The target is an HD domain-containing protein: MKAASIRRIKGPTILLGSGTYYDFEDPESSQITIEDIAYGLAYTARFAGQTFSPHLNRRVMYVVAEHCVRGSWAAEASGRPDLALQFLMHETGEPVCGDMTGPLKSLCPEYKTIEKRCEAANAARFGIVFTDPTELKLIDLRMLATERRDLMRWGGEEWDWVKGAEPYDFKIIPWGPDEAAERFLTRYWELTANA

The starting binder is a nanobody: EVQLVESGGGLVQPGGSLRLSCAASDYTPSDFDFGWYRQAPGKGREFVAAIMNFNTTAYADSVKGRFTISRDNSKNTVYLQMNSLRAEDTAVYYCAAALSNSPKFDYWGQGTQVTVSS

Co-folded model of the target and the binder:
């Protein structure tokens, strides 16, 4: 009996939880699933894992999927339900690239270029078109102001890049990663119901 | 092309149970996610439950804990077990299928009526 043929995997690829390979040199042909997106975002901590809840008075884990779900709710609540799915799906590069903090990313232009290509390819796979980038950015900045209030030992000092963004009224008590994945998938399927 | 046929709808008393089936054909099981949606008269279509590969599931908050979605790929069938039924569960229930890497459900069944009435 001949030994089984060894499948050769070329180039810079990773194996996704679905069992498909993702190729950073060909993200457009990579067959990432919605489940890969949801769990990738849910198992990725924001802010390099440096979050603290003043409400719980302890360190907490706050994951990208929760940010995406809460921002999708905020878009809907502010009269822009047309942006809810777009916000839910605006971090589709991170399941494969991780969540590099903004300051570090500004020092890593090659990473930033790769991340943008992956994000664009993954968004296109799911038919996501960003119809109001200015408003999506404002929602993201207001989410950041809310997260700073609820998930950091922030002393009230002004951050120039968040200036003028008012936090939302809701309070963030973080979900666990598995709950975040479930809520992301539920939200995705709710928002795609109108086919 | 995927073909979906729902069955198992009917009239049931509040608090009762019903099991919906969705027979699927002309598909590769590993490529598709399945969902149940419902539509009450005069209302928009509402997400109920979805099942993905490796039996990952998602549920609308209104049915969580009462409804269970499952699939049996050997029988090409997706099920929705509905327990503790309430009047607000009255609707036409649709089975839907989507490629796991696709933006929306492209395939829909004809629907089956569920009526919860005392």
């Amino acid at each position: 009996m001949k030994a089984a043929s060894i499948r050769r995997i070329k180039g810079p690829t990773i194996l996704l939880g679905s069992g498909t390979y993702y190729d950073f040199e060909d993200p457009e042909s990579s067959q990432i699933t919605i489940e890969d997106i949801a769990y990738g975002l849910a198992y990725t901590a924001r802010f390099a894992g440096q979050t603290f809840s003043p409400h719980l008075n302890r360190r907490v884990m706050y994951v990208v999927a929760e940010h995406c779900v809460r921002g999708s709710w905020a878009a809907e609540a502010s009269g822009r339900p047309d942006l809810a799915l777009q916000f839910l799906m605006h971090e589709t590069g991170e399941p494969v690239c991780g969540d590099m903090t903004g300051p570090l990313k500004s020092l890593c232009p090659e990473y930033k270029t790769i991340e943008k290509r992956c994000e664009a390819a993954n968004a296109a796979r799911f038919g996501i078109v960003f119809t109001d980038p200015t408003e999506l950015k404002l929602i993201d900045l207001r989410m950041l102001a809310t997260e700073r209030r609820d998930l950091m030992r922030w002393g009230g000092e002004e951050w120039d890049w968040v200036k003028g963004a008012e936090p939302y009224d809701f309070k963030i008590i973080p979900w666990g990663p598995d709950e975040a994945a479930e809520r992301f998938l539920t939200r995705y399927w709710e928002l795609t119901a109108n086919a | 092309e995927v073909q979906l046929v729902e069955s198992g709808g009917g009239l049931v008393q509040p608090g009762g149970s019903l099991r919906l089936s969705c027979a699927a054909s002309d598909y590769t099981p590993s490529d598709f996610d399945f969902g149940w949606y419902r539509q009450a008269p005069g209302k928009g279509r509402e997400f109920v439950a979805a099942i993905m590969n490796f039996n990952t599931t998602a549920y609308a908050d209104s049915v969580k804990g009462r409804f269970t979605i499952s699939r049996d790929n050997s029988k090409n069938t997706v099920y929705l077990q509905m327990n503790s039924l309430r009047a607000e569960d009255t609707a036409v229930y649709y089975c839907a299928a989507a490629l796991s890497n696709s933006p929306k459900f492209d395939y829909w069944g004809q629907g089956t009526q569920v009526t919860v009435s005392s």

The site is mostly helical, comprising the target's I34, E35 and Y39, R125 and F126, and a stretch from E182 to T192, with loops at Q31–T33 and A193–A195. Numbering runs sequentially along each chain, with no antibody scheme. All structures and binding outcomes here are computed, not measured. Each variant is compared with the template, the best design so far.

What happens with P103A, in the binder's CDR3?

Prediction: The modelled interface improves, and this variant becomes the template. Proline lies against target F126 and G127, with a backbone hydrogen bond to Y188. Alanine keeps only the F126 contact, while binder Y37 gains one with target W189. Removing the rigid ring may let the loop settle more comfortably.

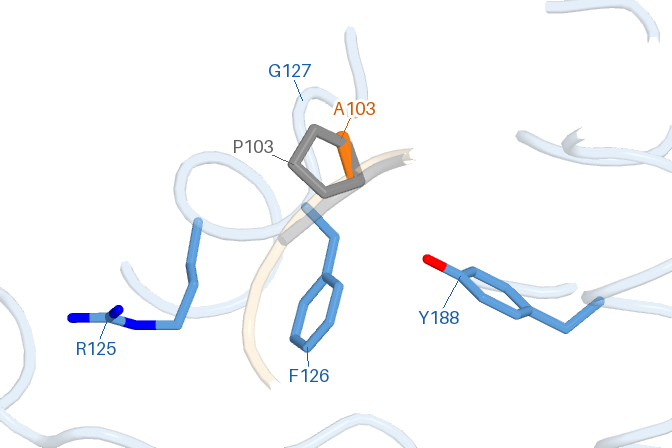
P103A near target R125, F126, G127 and Y188, with the old side chain gray, the new one orange and the target's residues blue. The close-ups each come from a single predicted structure, whose polar contacts are dashed; the discussion ignores those that don't recur across predictions.

How does F34N, in CDR1, fare?

Prediction: Binding is expected to weaken, so the template stays. Phenylalanine only grazes target W189 and asparagine makes no lasting contact, although binder A98 now reaches W189. Position 34 usually faces a nanobody's core, where a polar side chain could be unsettling.

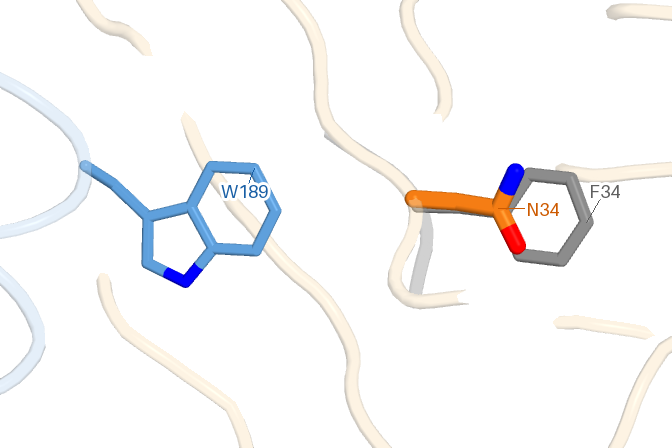
F34N beside target W189.

Does N101S, in CDR3, make a difference?

Prediction: Modelled binding is about the same, and the substitution is not kept. Asparagine hydrogen-bonds to target Q31, whereas serine simply rests against it, suggesting that this bond is dispensable.

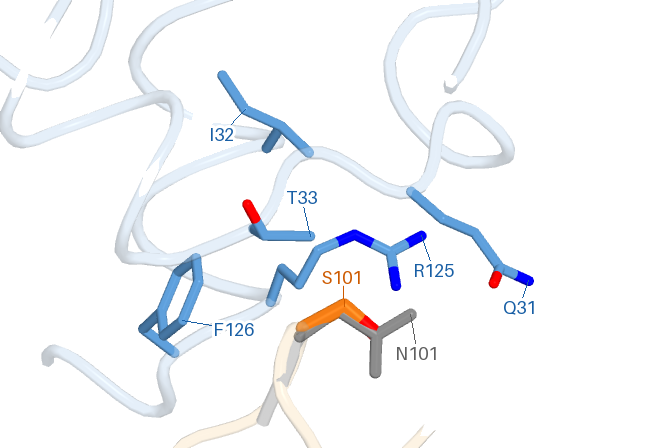
N101S with target Q31, I32, T33, R125 and F126.

What about F34M+A58Y+N101K, one substitution in each CDR?

Prediction: Predicted binding is stronger, and all three enter the template. In CDR2, A58 touches only target L185. Tyrosine adds hydrogen bonds to E35 and Y39 and contacts with E182 and W189, as suits a large ring with a polar tip. Binder K101 trades the hydrogen bond to target Q31 for packing and bonds to R125 through its backbone. M34 stays off the target but remains nonpolar. Binder R45 gains a hold on target A193, while binder D33 and Y37 leave W189. Tyrosine is a plausible contributor, but the three effects cannot be separated.

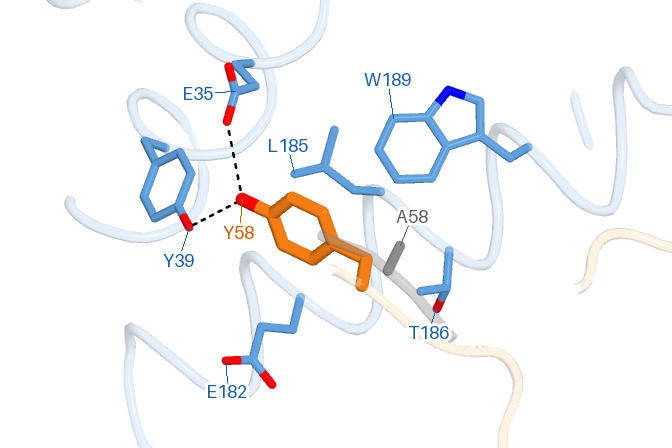
A58Y among target E35, Y39, E182, L185, T186 and W189.

Where does S100P+K101R take CDR3?

Prediction: The modelled interface deteriorates, and neither is retained. Arginine repeats lysine's contacts with target Q31 and R125. Proline loses serine's faint touch on target T33, and binder R45 stops packing against target A193. Proline's constrained backbone may suit this position poorly, though either substitution could be responsible.

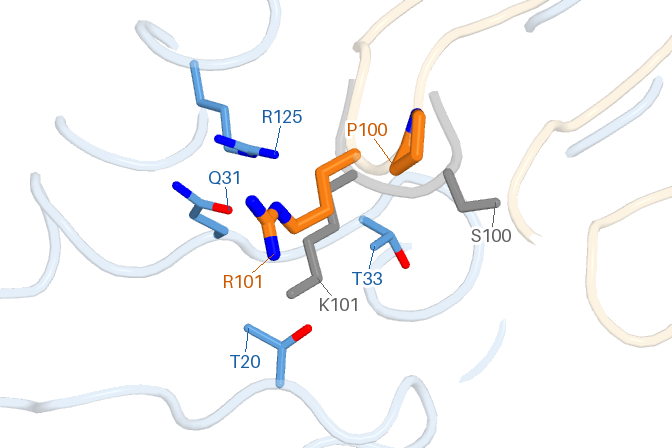
S100P and K101R near target T20, Q31, T33 and R125.

What follows from A50V in CDR2, together with K101I+K104Y in CDR3?

Prediction: Predicted binding is much weaker, leaving the template as it is. V50 still meets target W189, and I101 preserves lysine's contacts. Where K104 only brushes target Y188 and A195, tyrosine lies against F126, T192 and A195 and hydrogen-bonds to the F126 backbone. However, binder F105 loses W189. The added bulk may disturb the fit around that tryptophan, but no single substitution can be blamed.

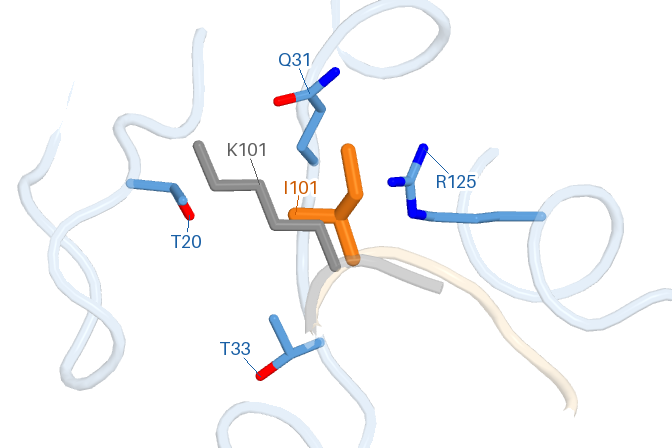
K101I with target T20, Q31, T33 and R125.

Does F54S, in CDR2, matter?

Prediction: It is expected to enhance affinity and joins the template. Neither side chain holds a steady contact with the target here, so the contacts do not explain the gain. A small polar residue may simply suit an exposed loop better.

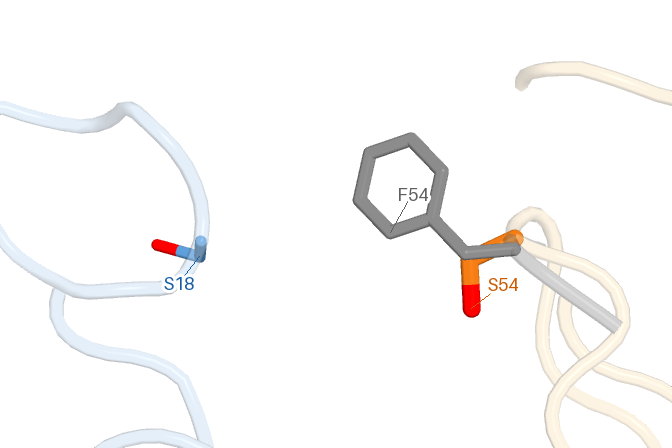
F54S near target S18.

What does A98R do at the base of CDR3?

Prediction: This substitution is expected to reduce affinity and is set aside. Alanine has no stable contact, while arginine lies along target W189 and hydrogen-bonds to the side chain and backbone of T192. But the binder shifts. Its D33 and Y37 regain W189, while its Y58 loses W189 and the bond to E35, and its R45 loses a bond to target N194. These losses may outweigh what arginine brings.

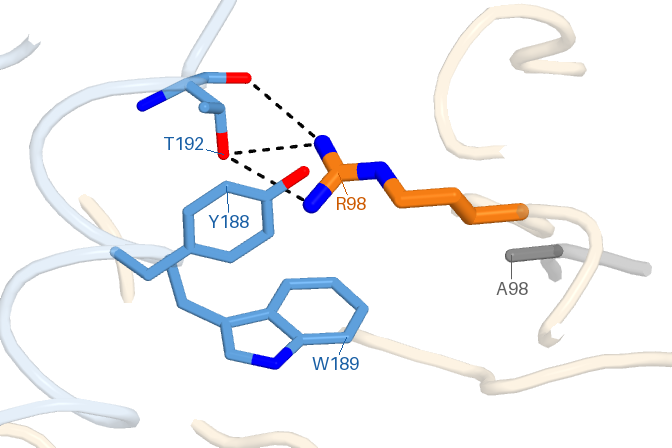
A98R with target Y188, W189 and T192.

And Y58I, in CDR2?

Prediction: The modelled interface deteriorates sharply, so tyrosine stays. Isoleucine touches only target L185, giving up the hydrogen bonds to E35 and Y39 and the packing on E35, E182 and W189. The salt bridge from binder D61 to target R183 also goes. New contacts from binder Y37, F47 and S54 apparently cannot compensate in this template.

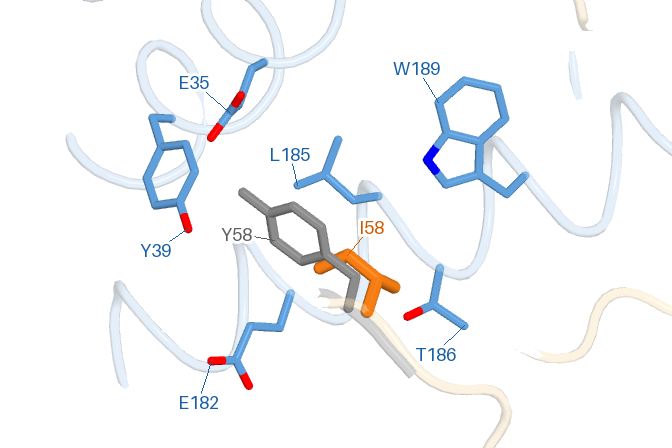
Y58I among target E35, Y39, E182, L185, T186 and W189.

How does the interface respond to F105I, in CDR3?

Prediction: Predicted binding is weaker, and the template keeps phenylalanine. Isoleucine still meets target W189 and adds T192. Binder D33, Y37 and F47 gain contacts, but Y58 loses W189 and its bond to target Y39, and the D61 salt bridge breaks. A flat ring may seat the tryptophan better than a branched chain does.

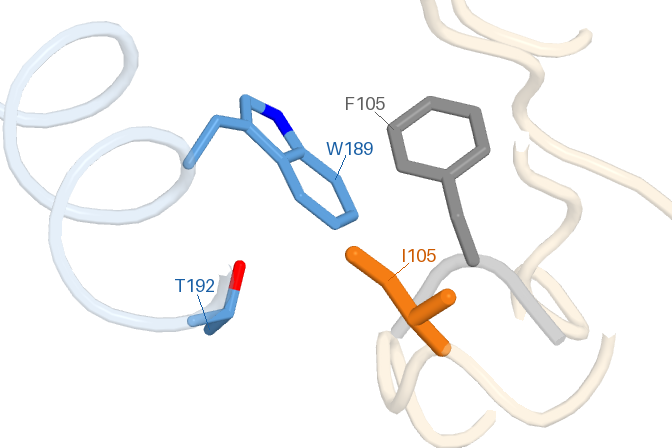
F105I beside target W189 and T192.

What comes of combining Y58I+A98R+K101S?

Prediction: Together they are expected to enhance affinity, and they form the new template. I58 lacks tyrosine's hydrogen bonds but packs against target L185 and W189. R98 again engages W189 and T192, while S101 keeps lysine's contacts and adds target T33. Binder D33 and Y37 return to W189, although bonds to target R183, Y188 and N194 are lost.

Y58I and A98R each weaken predicted binding alone. Perhaps arginine favors a binding position that isoleucine accommodates better than tyrosine, though K101S may also contribute.

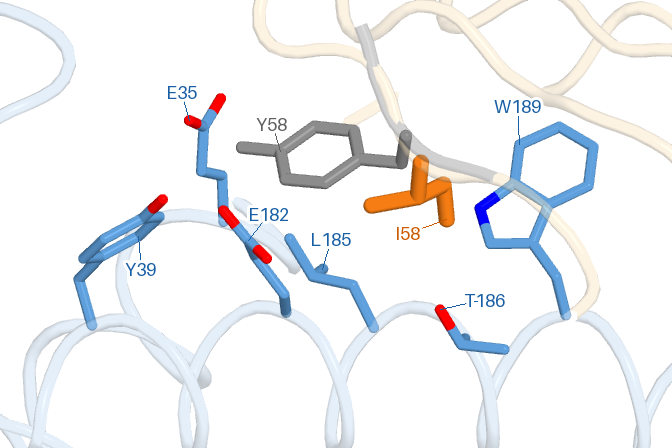
Y58I with target E35, Y39, E182, L185, T186 and W189.

What is the effect of D33N+A103V, in CDR1 and CDR3?

Prediction: Expected affinity hardly moves, and neither is adopted. N33 touches target W189 just as aspartate does. V103 keeps target F126 and adds Y188 and T192, but loses alanine's backbone bond to R125. Binder R98 also loses its bond to the T192 backbone, so gains and losses may cancel.

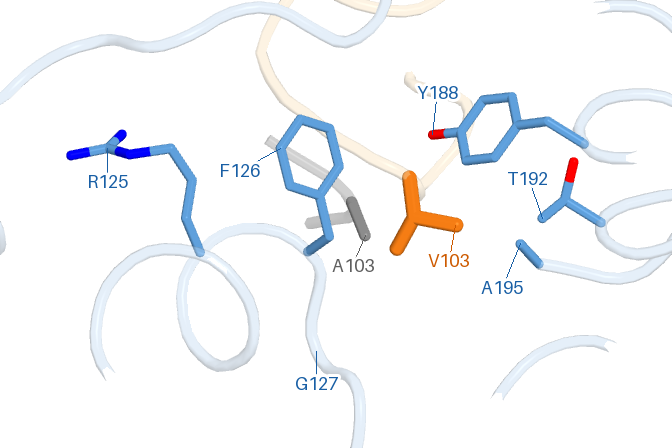
A103V near target R125, F126, G127, Y188, T192 and A195.

And D33N by itself?

Prediction: Modelled binding is again about level, so aspartate remains. The contact with target W189 persists, and the same bond from binder R98 disappears. The negative charge seems unimportant here, and by comparison A103V appears roughly neutral too.

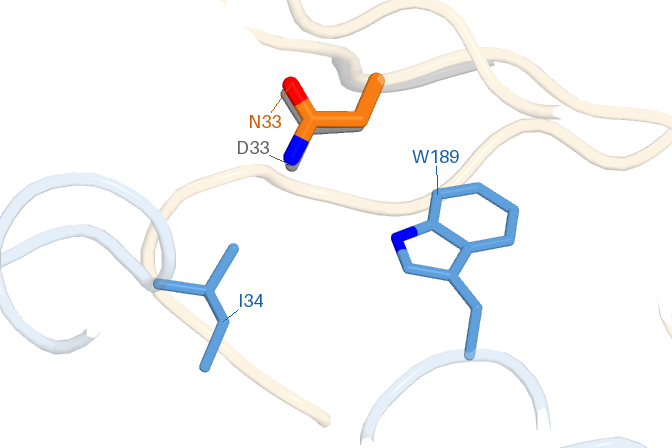
D33N beside target I34 and W189.

What does N55G change, in CDR2?

Prediction: The modelled interface is essentially unchanged, and the template stands. Neither residue engages the target, consistent with a tolerant position.

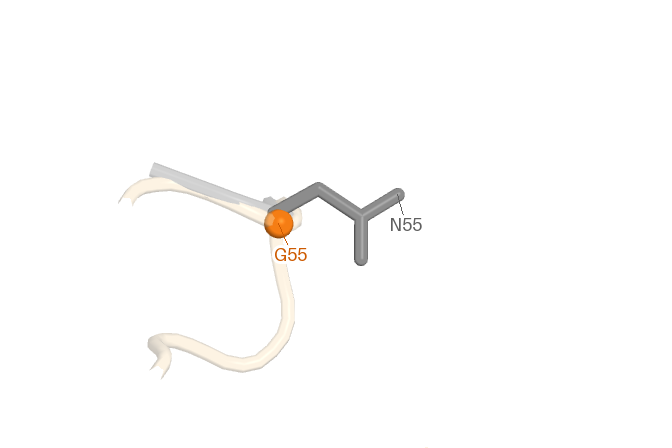
N55G, with no target residue close enough to draw.

How about P29S+N53R, in CDR1 and CDR2?

Prediction: The modelled interface improves, and both are carried forward. Neither position makes a lasting target contact before or after. Elsewhere, binder K64 forms a salt bridge with target E182, and binder R98 and A103 settle against target Y188. R98 loses its bond to the T192 backbone, and binder S101 its packing on target Q31 and T33. The effect is presumably indirect and cannot be assigned to either substitution.

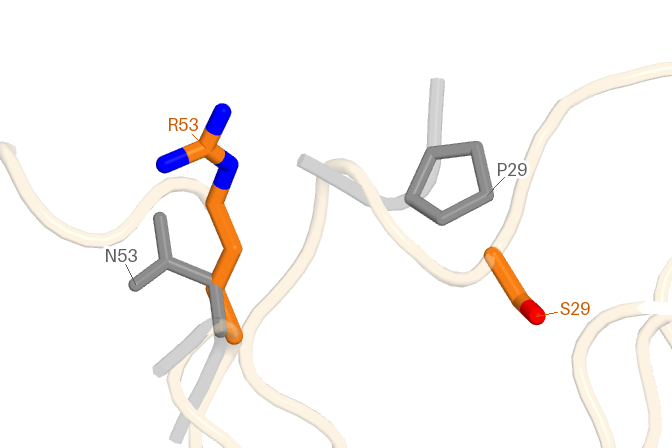
P29S and N53R, with no target residue near enough to show.

The best design overall carries P29S+F34M+N53R+F54S+A58I+A98R+N101S+P103A. Its modelled interface is confident, and its predicted binding is much stronger than at the start.

Its sequence is: EVQLVESGGGLVQPGGSLRLSCAASDYTSSDFDMGWYRQAPGKGREFVAAIMRSNTTIYADSVKGRFTISRDNSKNTVYLQMNSLRAEDTAVYYCAARLSSSAKFDYWGQGTQVTVSS

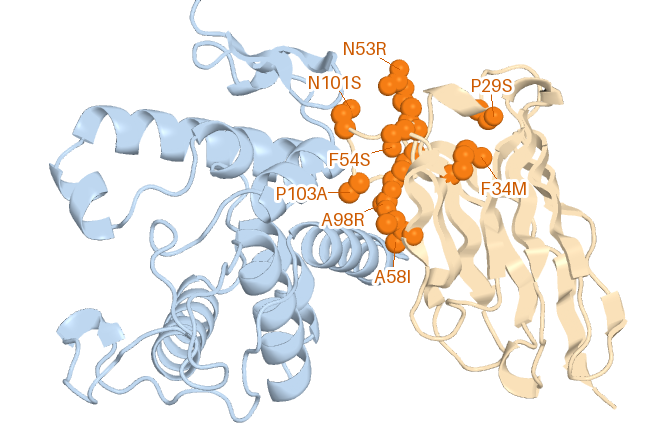
The whole final complex, with the target pale blue, the binder pale orange and side chains that differ from the start as orange spheres.

What, then, does this target want? The predictions favor a snug, largely nonpolar surround for its W189, built on binder Y37, F47, a small A50, M52 and an aromatic F105. Polar groups line the edges: binder S54 and T56 bond to target E35, K64 to E182, R45 to the A193 backbone and S101 to Q31. The binder's S100 pairs backbones with target I34, and alanine suits position 103 beside target F126 and Y188.

Binder positions 58 and 98 are best chosen together: tyrosine with alanine or, better in the presence of S101, isoleucine with arginine. The predictions argue against swapping just one of that pair, and against asparagine at 34 or isoleucine at 105. They also disfavor the combinations S100P+K101R and A50V+K101I+K104Y. More contacts at one residue are a poor guide to predicted binding unless the rest of the interface holds.